A phenylalanine on one of the target's helices meets several side chains of the starting nanobody at once. It belongs to an Immunity protein 63 domain-containing protein from Bacillota, and lies in a hydrophobic patch bordered by charged and polar residues.

Target sequence: MNYLSLEQIKAKVFDLAKRINAPVIFMPTFGINKDSAQPEIRVDESRYHYVIIERGQELQHKITKDLNELLYWTFEDITFSMASDFELKNRNAEQDFRRILFDKQLKLLSLINEEFSLKRKKTIEKILGNNPFNDNKNLKK

Starting nanobody: QVQLVETGGGLVQPGGSLRLSCTASGFNVLFGIITWYRQAPGKQRELVAVIYGVRGRTNYTDSVRGRFTISRDNTKNMVYLQMNSLKPEDTAVYYCNVDGSNSWGQGTQVTVSS

Folding the sequences together gives this model.
């Protein structure tokens, strides 16, 4: 078999989640879709699927043959949730909340896989290129 | 291009309720960090509530927690702010924003007074 089974993927995800002490409530489901926007991982004979369905509508369906790409999607979501909780508890009202949020997510991803952190950093740089940090709370223009 | 339009503001008595709407175009509300901010006259704009991630996680500033609820309707590409138990201190222009964008709408005025 050239691809991990669903059970092997589940074990891998939980092993990696231990490295960052990720709460169980942030995990995806495996082979069962809750129709709640919670991510679901599926495996067929040749591909990994990352599926999000809400109210009967498929909001996202990403497919890959690359286990690391599947794991990136999975942990980008898990670490974003963890970074959100961290930012709330450590909020600095004097600055853009995204500073703590993005920094924490990148640190968490680096504990999983440095390439994941680098990939997310490039996306964050694109976001910031369009929407720079703004620590001044007065309206622009 | 990304555009956000705020509606639903108005004049209410203390203790009243309003529901604000934010209509998004050029952007899918599932994939962004969508925030409600407010700005009272002479004050800095402050974060009120945020919804983000495909899971729709939410967060609130302490002064509105338990009274305000941010939510979204992915099929309509809209974000809402349900404001209950309104206080005079909630009087402000309310803005929705995506990913810290410099593109701000006109906002919607909320006035809480007797």
């Amino acid at each position: 078999m050239n691809y991990l089974s669903l059970e092997q993927i589940k074990a891998k995800v939980f092993d990696l989640a231990k490295r960052i002490n990720a709460p169980v409530i942030f995990m995806p489901t495996f082979g069962i879709n809750k129709d709640s926007a919670q991510p679901e991982i599926r495996v067929d004979e040749s591909r990994y699927h990352y599926v999000i369905i809400e109210r009967g509508q498929e909001l996202q369906h990403k497919i890959t043959k690359d286990l690391n790409e599947l794991l990136y999607w999975t942990f980008e979501d898990i670490t974003f949730s963890m970074a959100s909780d961290f930012e709330l508890k450590n909020r600095n009202a004097e600055q853009d909340f995204r500073r703590i949020l993005f920094d924490k997510q990148l640190k968490l991803l680096s504990l999983i896989n440095e390439e994941f952190s680098l990939k997310r950093k490039k996306t964050i740089e694109k976001i910031l290129g369009n929407n720079p940090f703004n620590d001044n709370k007065n309206l622009k223009k | 291009q990304v555009q956000l339009v705020e509606t639903g503001g108005g004049l209410v008595q203390p203790g009243g309720s309003l529901r604000l709407s934010c209509t998004a175009s050029g952007f899918n509300v599932l994939f962004g960090i969508i925030t409600w901010y407010r700005q009272a006259p002479g004050k800095q704009r402050e974060l009120v509530a945020v919804i983000y991630g495909v899971r729709g996680r939410t967060n609130y500033t302490d002064s509105v927690r338990g009274r305000f609820t941010i939510s979204r309707d992915n099929t309509k590409n809209m974000v809402y702010l349900q404001m209950n138990s309104l206080k005079p201190e909630d009087t402000a222009v309310y803005y929705c924003n995506v990913d810290g964008s410099n593109s701000w709408g006109q906002g919607t005025q909320v006035t809480v007074s007797s």

All structures and binding outcomes here are computed from modelled interfaces, not measured. Numbering is sequential along each chain rather than by an antibody scheme, and that phenylalanine is target F97. Substitutions are always in the binder, and each round starts from the running best.

What does T35→Y + V98→L + D99→H do? The design is far less likely to bind, by the model. Originally T35 in CDR1 rests on target F97, while in CDR3 V98 grazes target N131 and D99 contacts target I127 and R98. The variant cannot be placed reliably, so the cause is unclear, and the starting design stays.

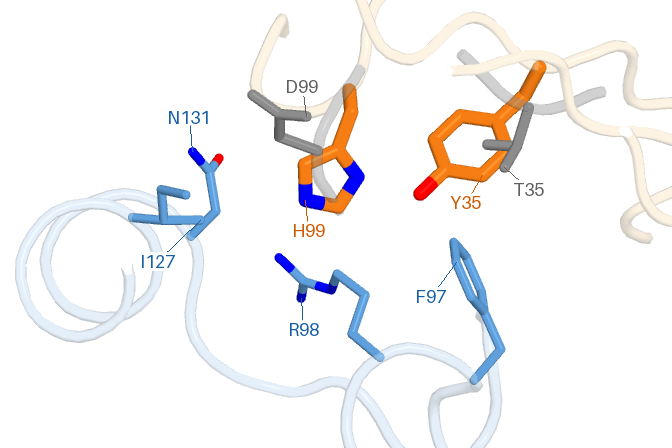
D99→H and T35→Y near target F97, R98, I127 and N131, with old side chains gray, new ones orange and target residues blue. Only one of the repeated predictions is pictured each time, with dashes for its possible hydrogen bonds; some don't hold up in repeat predictions, and the text doesn't count them.

How does Y52→I in CDR2 fare? Predicted binding is about the same, and the substitution is not kept. Tyrosine touches target F80 and hydrogen-bonds to target S84. Isoleucine retains only the F80 contact, suggesting that the hydrogen bond is dispensable.

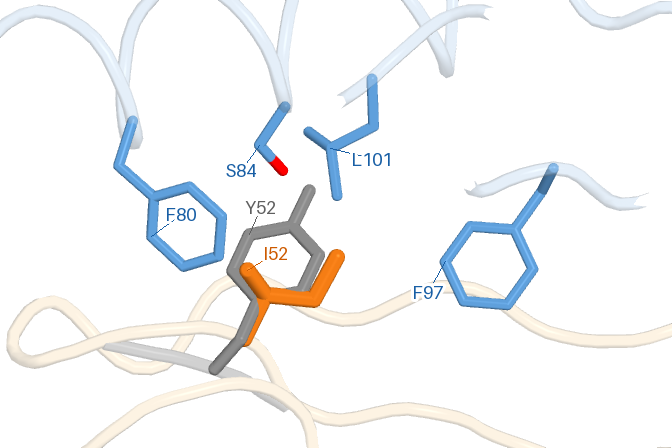
Y52→I beside target F80, S84, F97 and L101.

What about V50→F, also in CDR2? This design is predicted to bind more tightly and becomes the running best. Valine reaches only target F97, whereas phenylalanine also reaches target F80, plausibly filling the aromatic patch better. The pose shifts, bringing binder L47 against target R91 and parting binder L30 and F31 from target L59 and Q60.

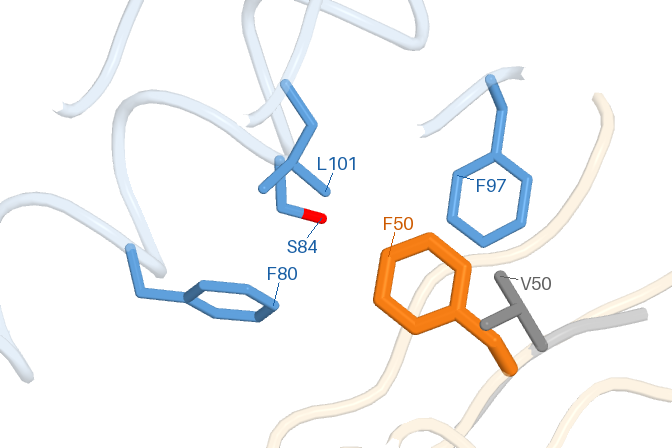
V50→F with target F80, S84, F97 and L101.

What follows from F31→R + Y52→I + R55→M? Binding is more likely, by the model, and all three are carried forward. In CDR1, F31 had no steady partner, but R31 forms a salt bridge with target D77 and a hydrogen bond to target Q60, despite the like charge of target K62 nearby. Binder I52 trades tyrosine's hydrogen bonds for contact with target S84 and L101, retaining F80. In CDR2, M55 gives up arginine's bridge to target D77 and lies against target F26 and Q38. The pose shifts again, and no single substitution can take the credit.

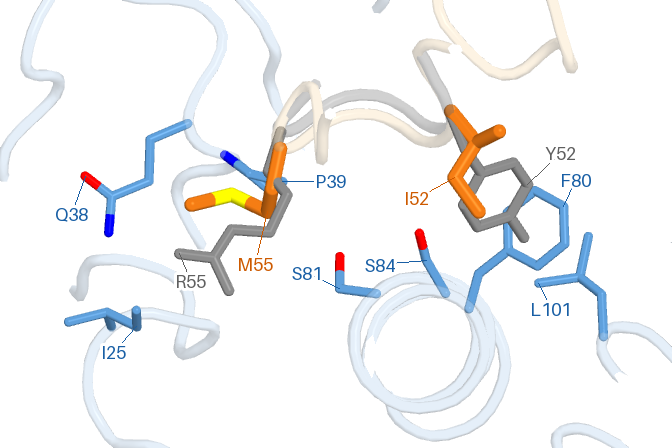
R55→M and Y52→I near target Q38, P39, F80, S84 and L101, with the old binder laid onto the new pose.

Where does L30→Y + I52→E + D99→N lead? The model makes binding far less likely, and the set is dropped. Binder L30 had touched target I52 and L59, binder I52 had met target F80, S84 and L101, and the D99 backbone had bonded to target R98. No dependable pose emerges, though a charge at position 52 may suit the hydrophobic patch poorly.

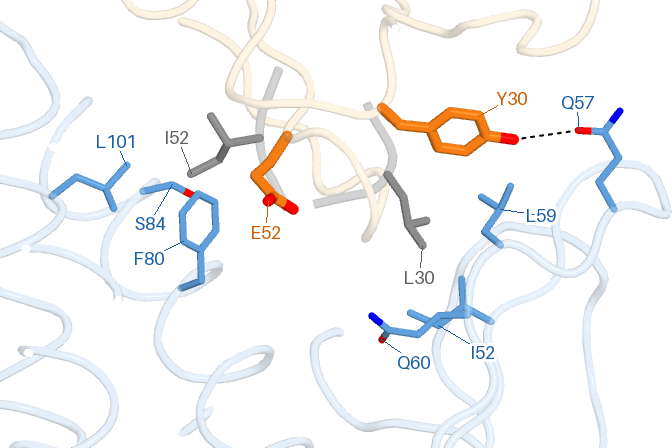
I52→E and L30→Y near target I52, L59, F80 and L101.

Does V98→E in CDR3 matter? Tighter binding is predicted, so E98 joins the running best. Both side chains only skim target N131. Elsewhere binder R57 gains contact with target S84 and binder L47 loses target R91, but the contacts do not explain the improvement.

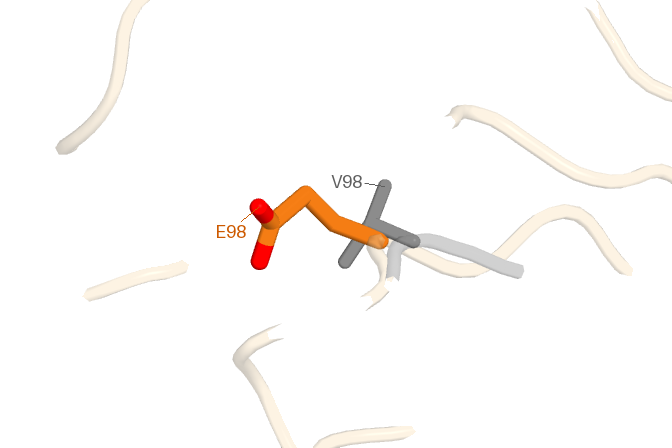
V98→E, with no target residue close enough to draw.

What happens with F50→E? The variant is predicted to bind more weakly, and F50 stays. Glutamate forms a salt bridge with target R91, but both position 50 and binder L47 lose target F97. The new charge pair apparently cannot repay the lost hydrophobic contact.

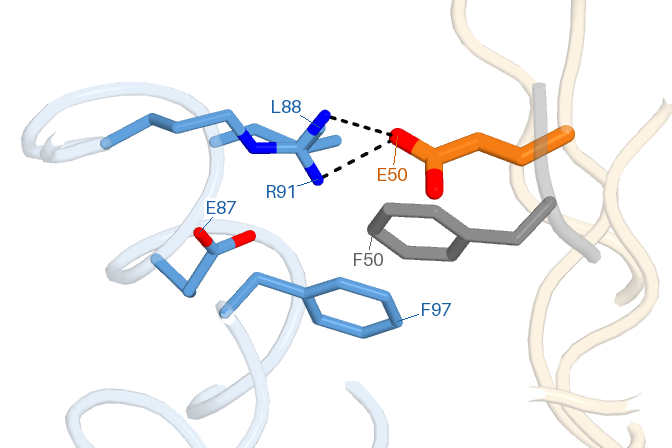
F50→E among target E87, L88, R91 and F97.

How does T35→P + N59→D + S101→V turn out? Predicted binding is much weaker, and none is kept. In CDR2, D59 replaces hydrogen bonds to target S84 and R91 with a salt bridge to R91. P35 loses a faint contact with target F97, and V101 in CDR3 only brushes the target. Proline may disturb the binder's strand, but its effect is not isolated.

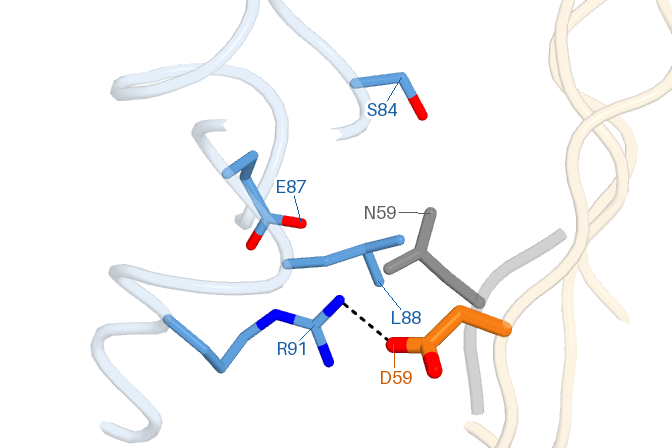
N59→D beside target S84, E87, L88 and R91.

What comes of R31→F + I33→F + F50→V? By the model, this design is far less likely to bind, so it is discarded. It removes R31's bridge to target D77 and F50's ring from target F97, and enlarges CDR1's I33, which sat against target F80, F97 and R98. Without a trustworthy pose, the new contacts are unknown.

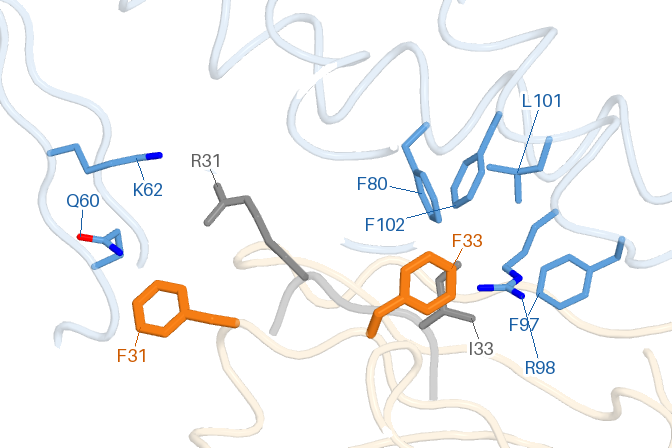
I33→F and R31→F near target Q60, K62, F80, F97 and R98.

And R31→F + V54→I + E98→V? Weaker binding is predicted, leaving the running best unchanged. F31 touches target Q60 but loses arginine's hydrogen bond and salt bridge. I54 in CDR2 adds contact with target Y50, while V98 remains at the fringe of target N131. Losing R31, E98 or both may be responsible.

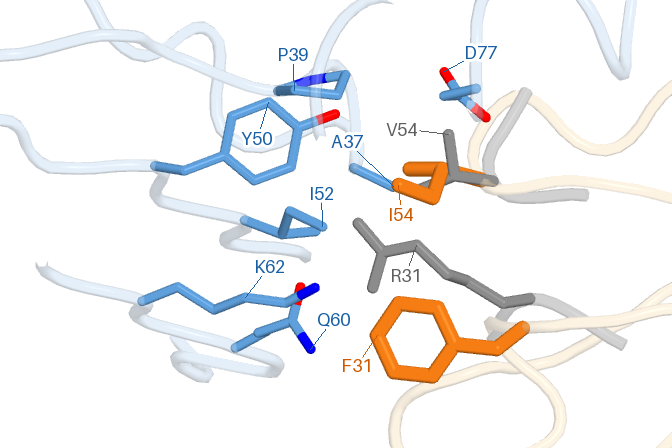
V54→I and R31→F near target P39, Y50, I52, Q60 and D77.

What is the effect of L30→W + R31→K + D99→M? The design is predicted to bind more tightly and becomes the running best. D99 offered only a backbone hydrogen bond to target N131. M99 keeps it, adds another to target R98, and nestles against target F80, F102 and I127. In CDR1, W30 retains target L59 but not target I52, and K31 loses the bridge to target D77. Flexible, nonpolar methionine looks well suited to the patch, though the gain belongs to the whole set.

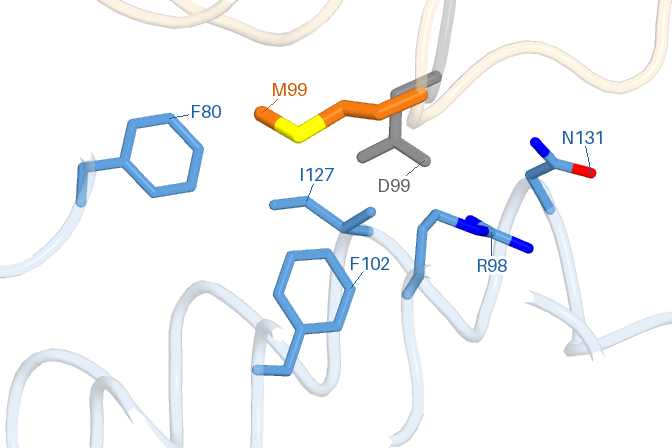
D99→M among target F80, R98, F102, I127 and N131.

How does T35→A + M99→F + S101→T compare? It is predicted to bind far more weakly and is set aside. F99 lies against target F97 and R98 instead of methionine's partners, and loses its backbone hydrogen bonds. T101 loses serine's backbone bond to target N131, and A35 has no steady contact. A rigid ring may not fit where methionine does.

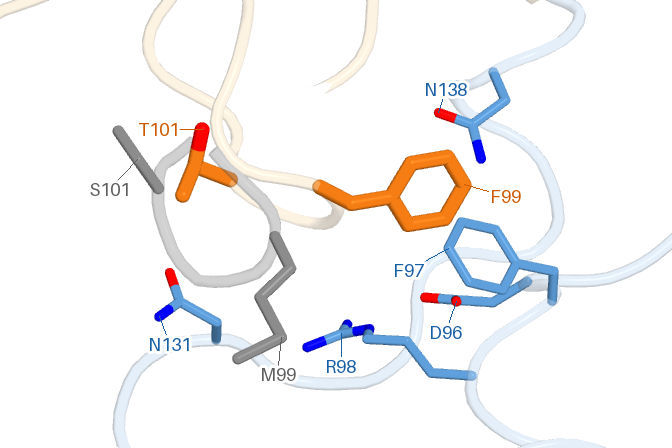
M99→F and S101→T near target F97, R98 and N131, with the old binder laid onto the new pose.

What does G53→I do in CDR2? Binding becomes less likely, by the model, so glycine stays. Glycine grazes target F80, whereas isoleucine brushes target A37 and L59. Neighbouring binder I52 loses target S84 and L101, suggesting that added bulk displaces the loop.

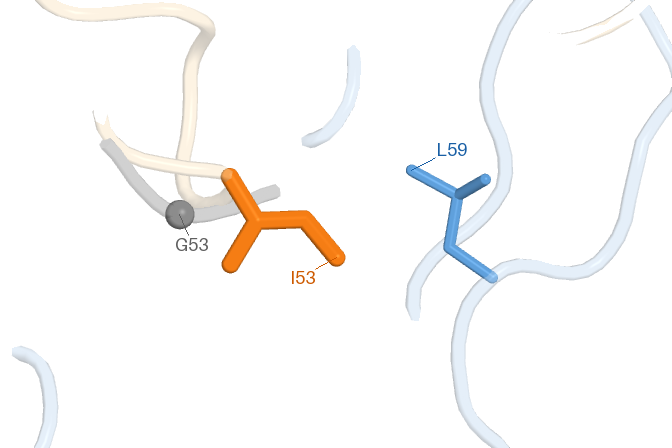
G53→I near target L59, with the old binder laid onto the new pose.

What about V54→I alone? Predicted binding is essentially unchanged, and valine is retained. Both residues contact target P39, I52 and D77, so the extra carbon seems tolerated but adds little.

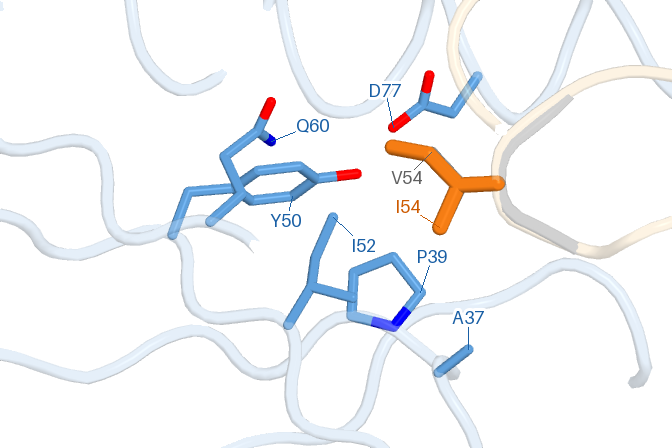
V54→I beside target P39, Y50, I52 and D77.

Where does W30→Y + T35→L + F50→L take the design? Much weaker binding is predicted, and the set is dropped. Y30 keeps target L59 and adds a hydrogen bond to its backbone, while L35, like threonine, hardly reaches target F97. L50 loses target F97 and L101, and binder I33 and L47 also leave F97. Uncovering this patch probably outweighs the new bond.

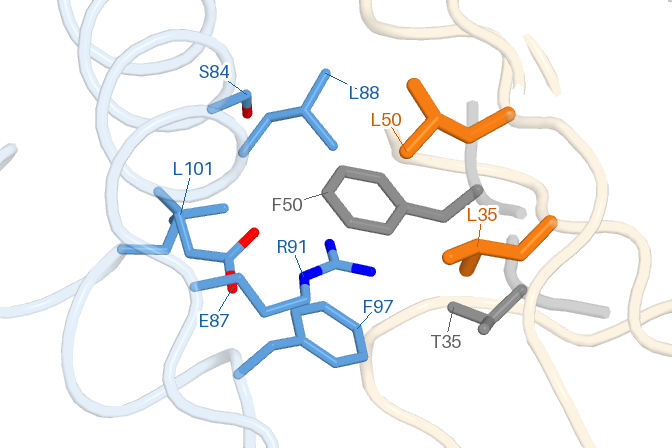
F50→L and T35→L near target L88, R91, F97 and L101.

How does I33→E fare? The variant is far less likely to bind, by the model, and I33 stays. Isoleucine sits against target F80, F97 and L101, but glutamate finds no lasting contact, presumably because these nonpolar side chains cannot compensate for stripping water from its charge.

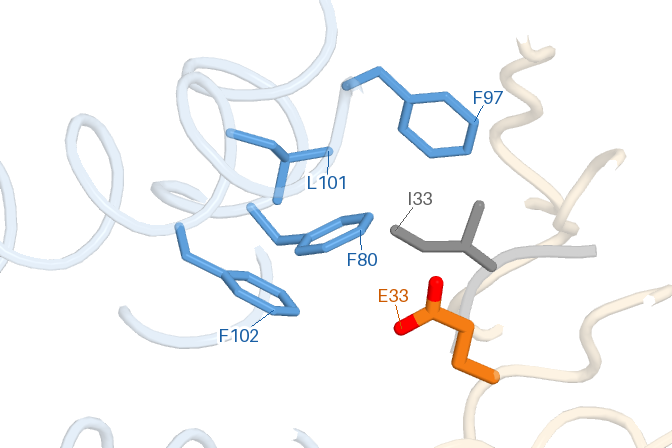
I33→E beside target F80, F97, L101 and F102.

What happens with G53→T? It is predicted to bind far more weakly and is not kept. Threonine gains contact with target I52 and L59, but binder I33 loses target F97 and L101. As with isoleucine, a branched side chain seems to unsettle nearby contacts, through either bulk or reduced backbone freedom.

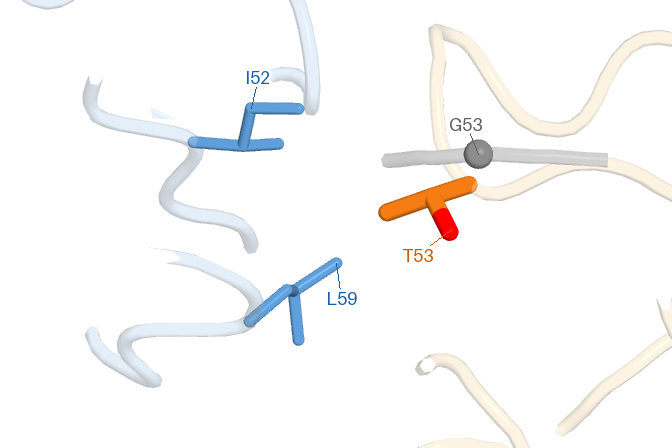
G53→T near target I52 and L59, with the old binder laid onto the new pose.

What does R57→Y change in CDR2? By the model, binding is much less likely, so arginine stays. R57 leans on target F26 and forms a salt bridge with target D85. Tyrosine touches target S84 and D85 but cannot pair with the charge, a likely reason for the loss.

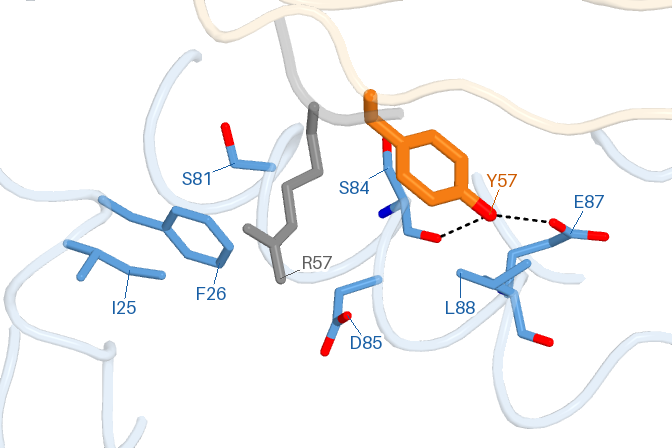
R57→Y among target F26, S81, S84 and D85.

The overall best carries L30→W + F31→K + V50→F + Y52→I + R55→M + V98→E + D99→M. Its interface is confidently modelled, and it is predicted to bind far more tightly than the start.

Final nanobody: QVQLVETGGGLVQPGGSLRLSCTASGFNVWKGIITWYRQAPGKQRELVAFIIGVMGRTNYTDSVRGRFTISRDNTKNMVYLQMNSLKPEDTAVYYCNEMGSNSWGQGTQVTVSS

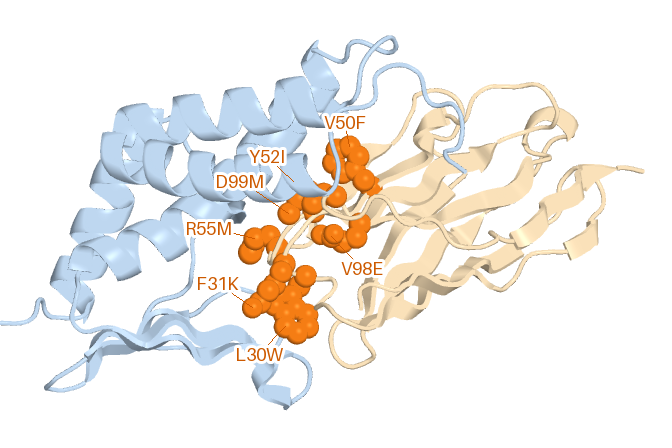
The final complex, with the target pale blue, the binder pale orange and side chains that differ from the start as orange spheres.

Against this target, the predictions favor nonpolar cover for the patch formed by its F80, F97, L101, F102 and I127. The binder supplies that with branched I33 and I52, aromatic F50 and flexible M99, although I52 and M99 improved the design only alongside other substitutions. Around the patch, they favor a positive binder R57 opposite target D85, glycine at binder 53, and valine or isoleucine at 54. The best design also keeps binder N59 hydrogen-bonded to target S84, E87 and R91, and binder E98 helps for reasons the contacts leave open. The predictions argue against glutamate at binder 33 or 50, branched side chains at 53, and new polar contacts gained at the cost of uncovering target F97.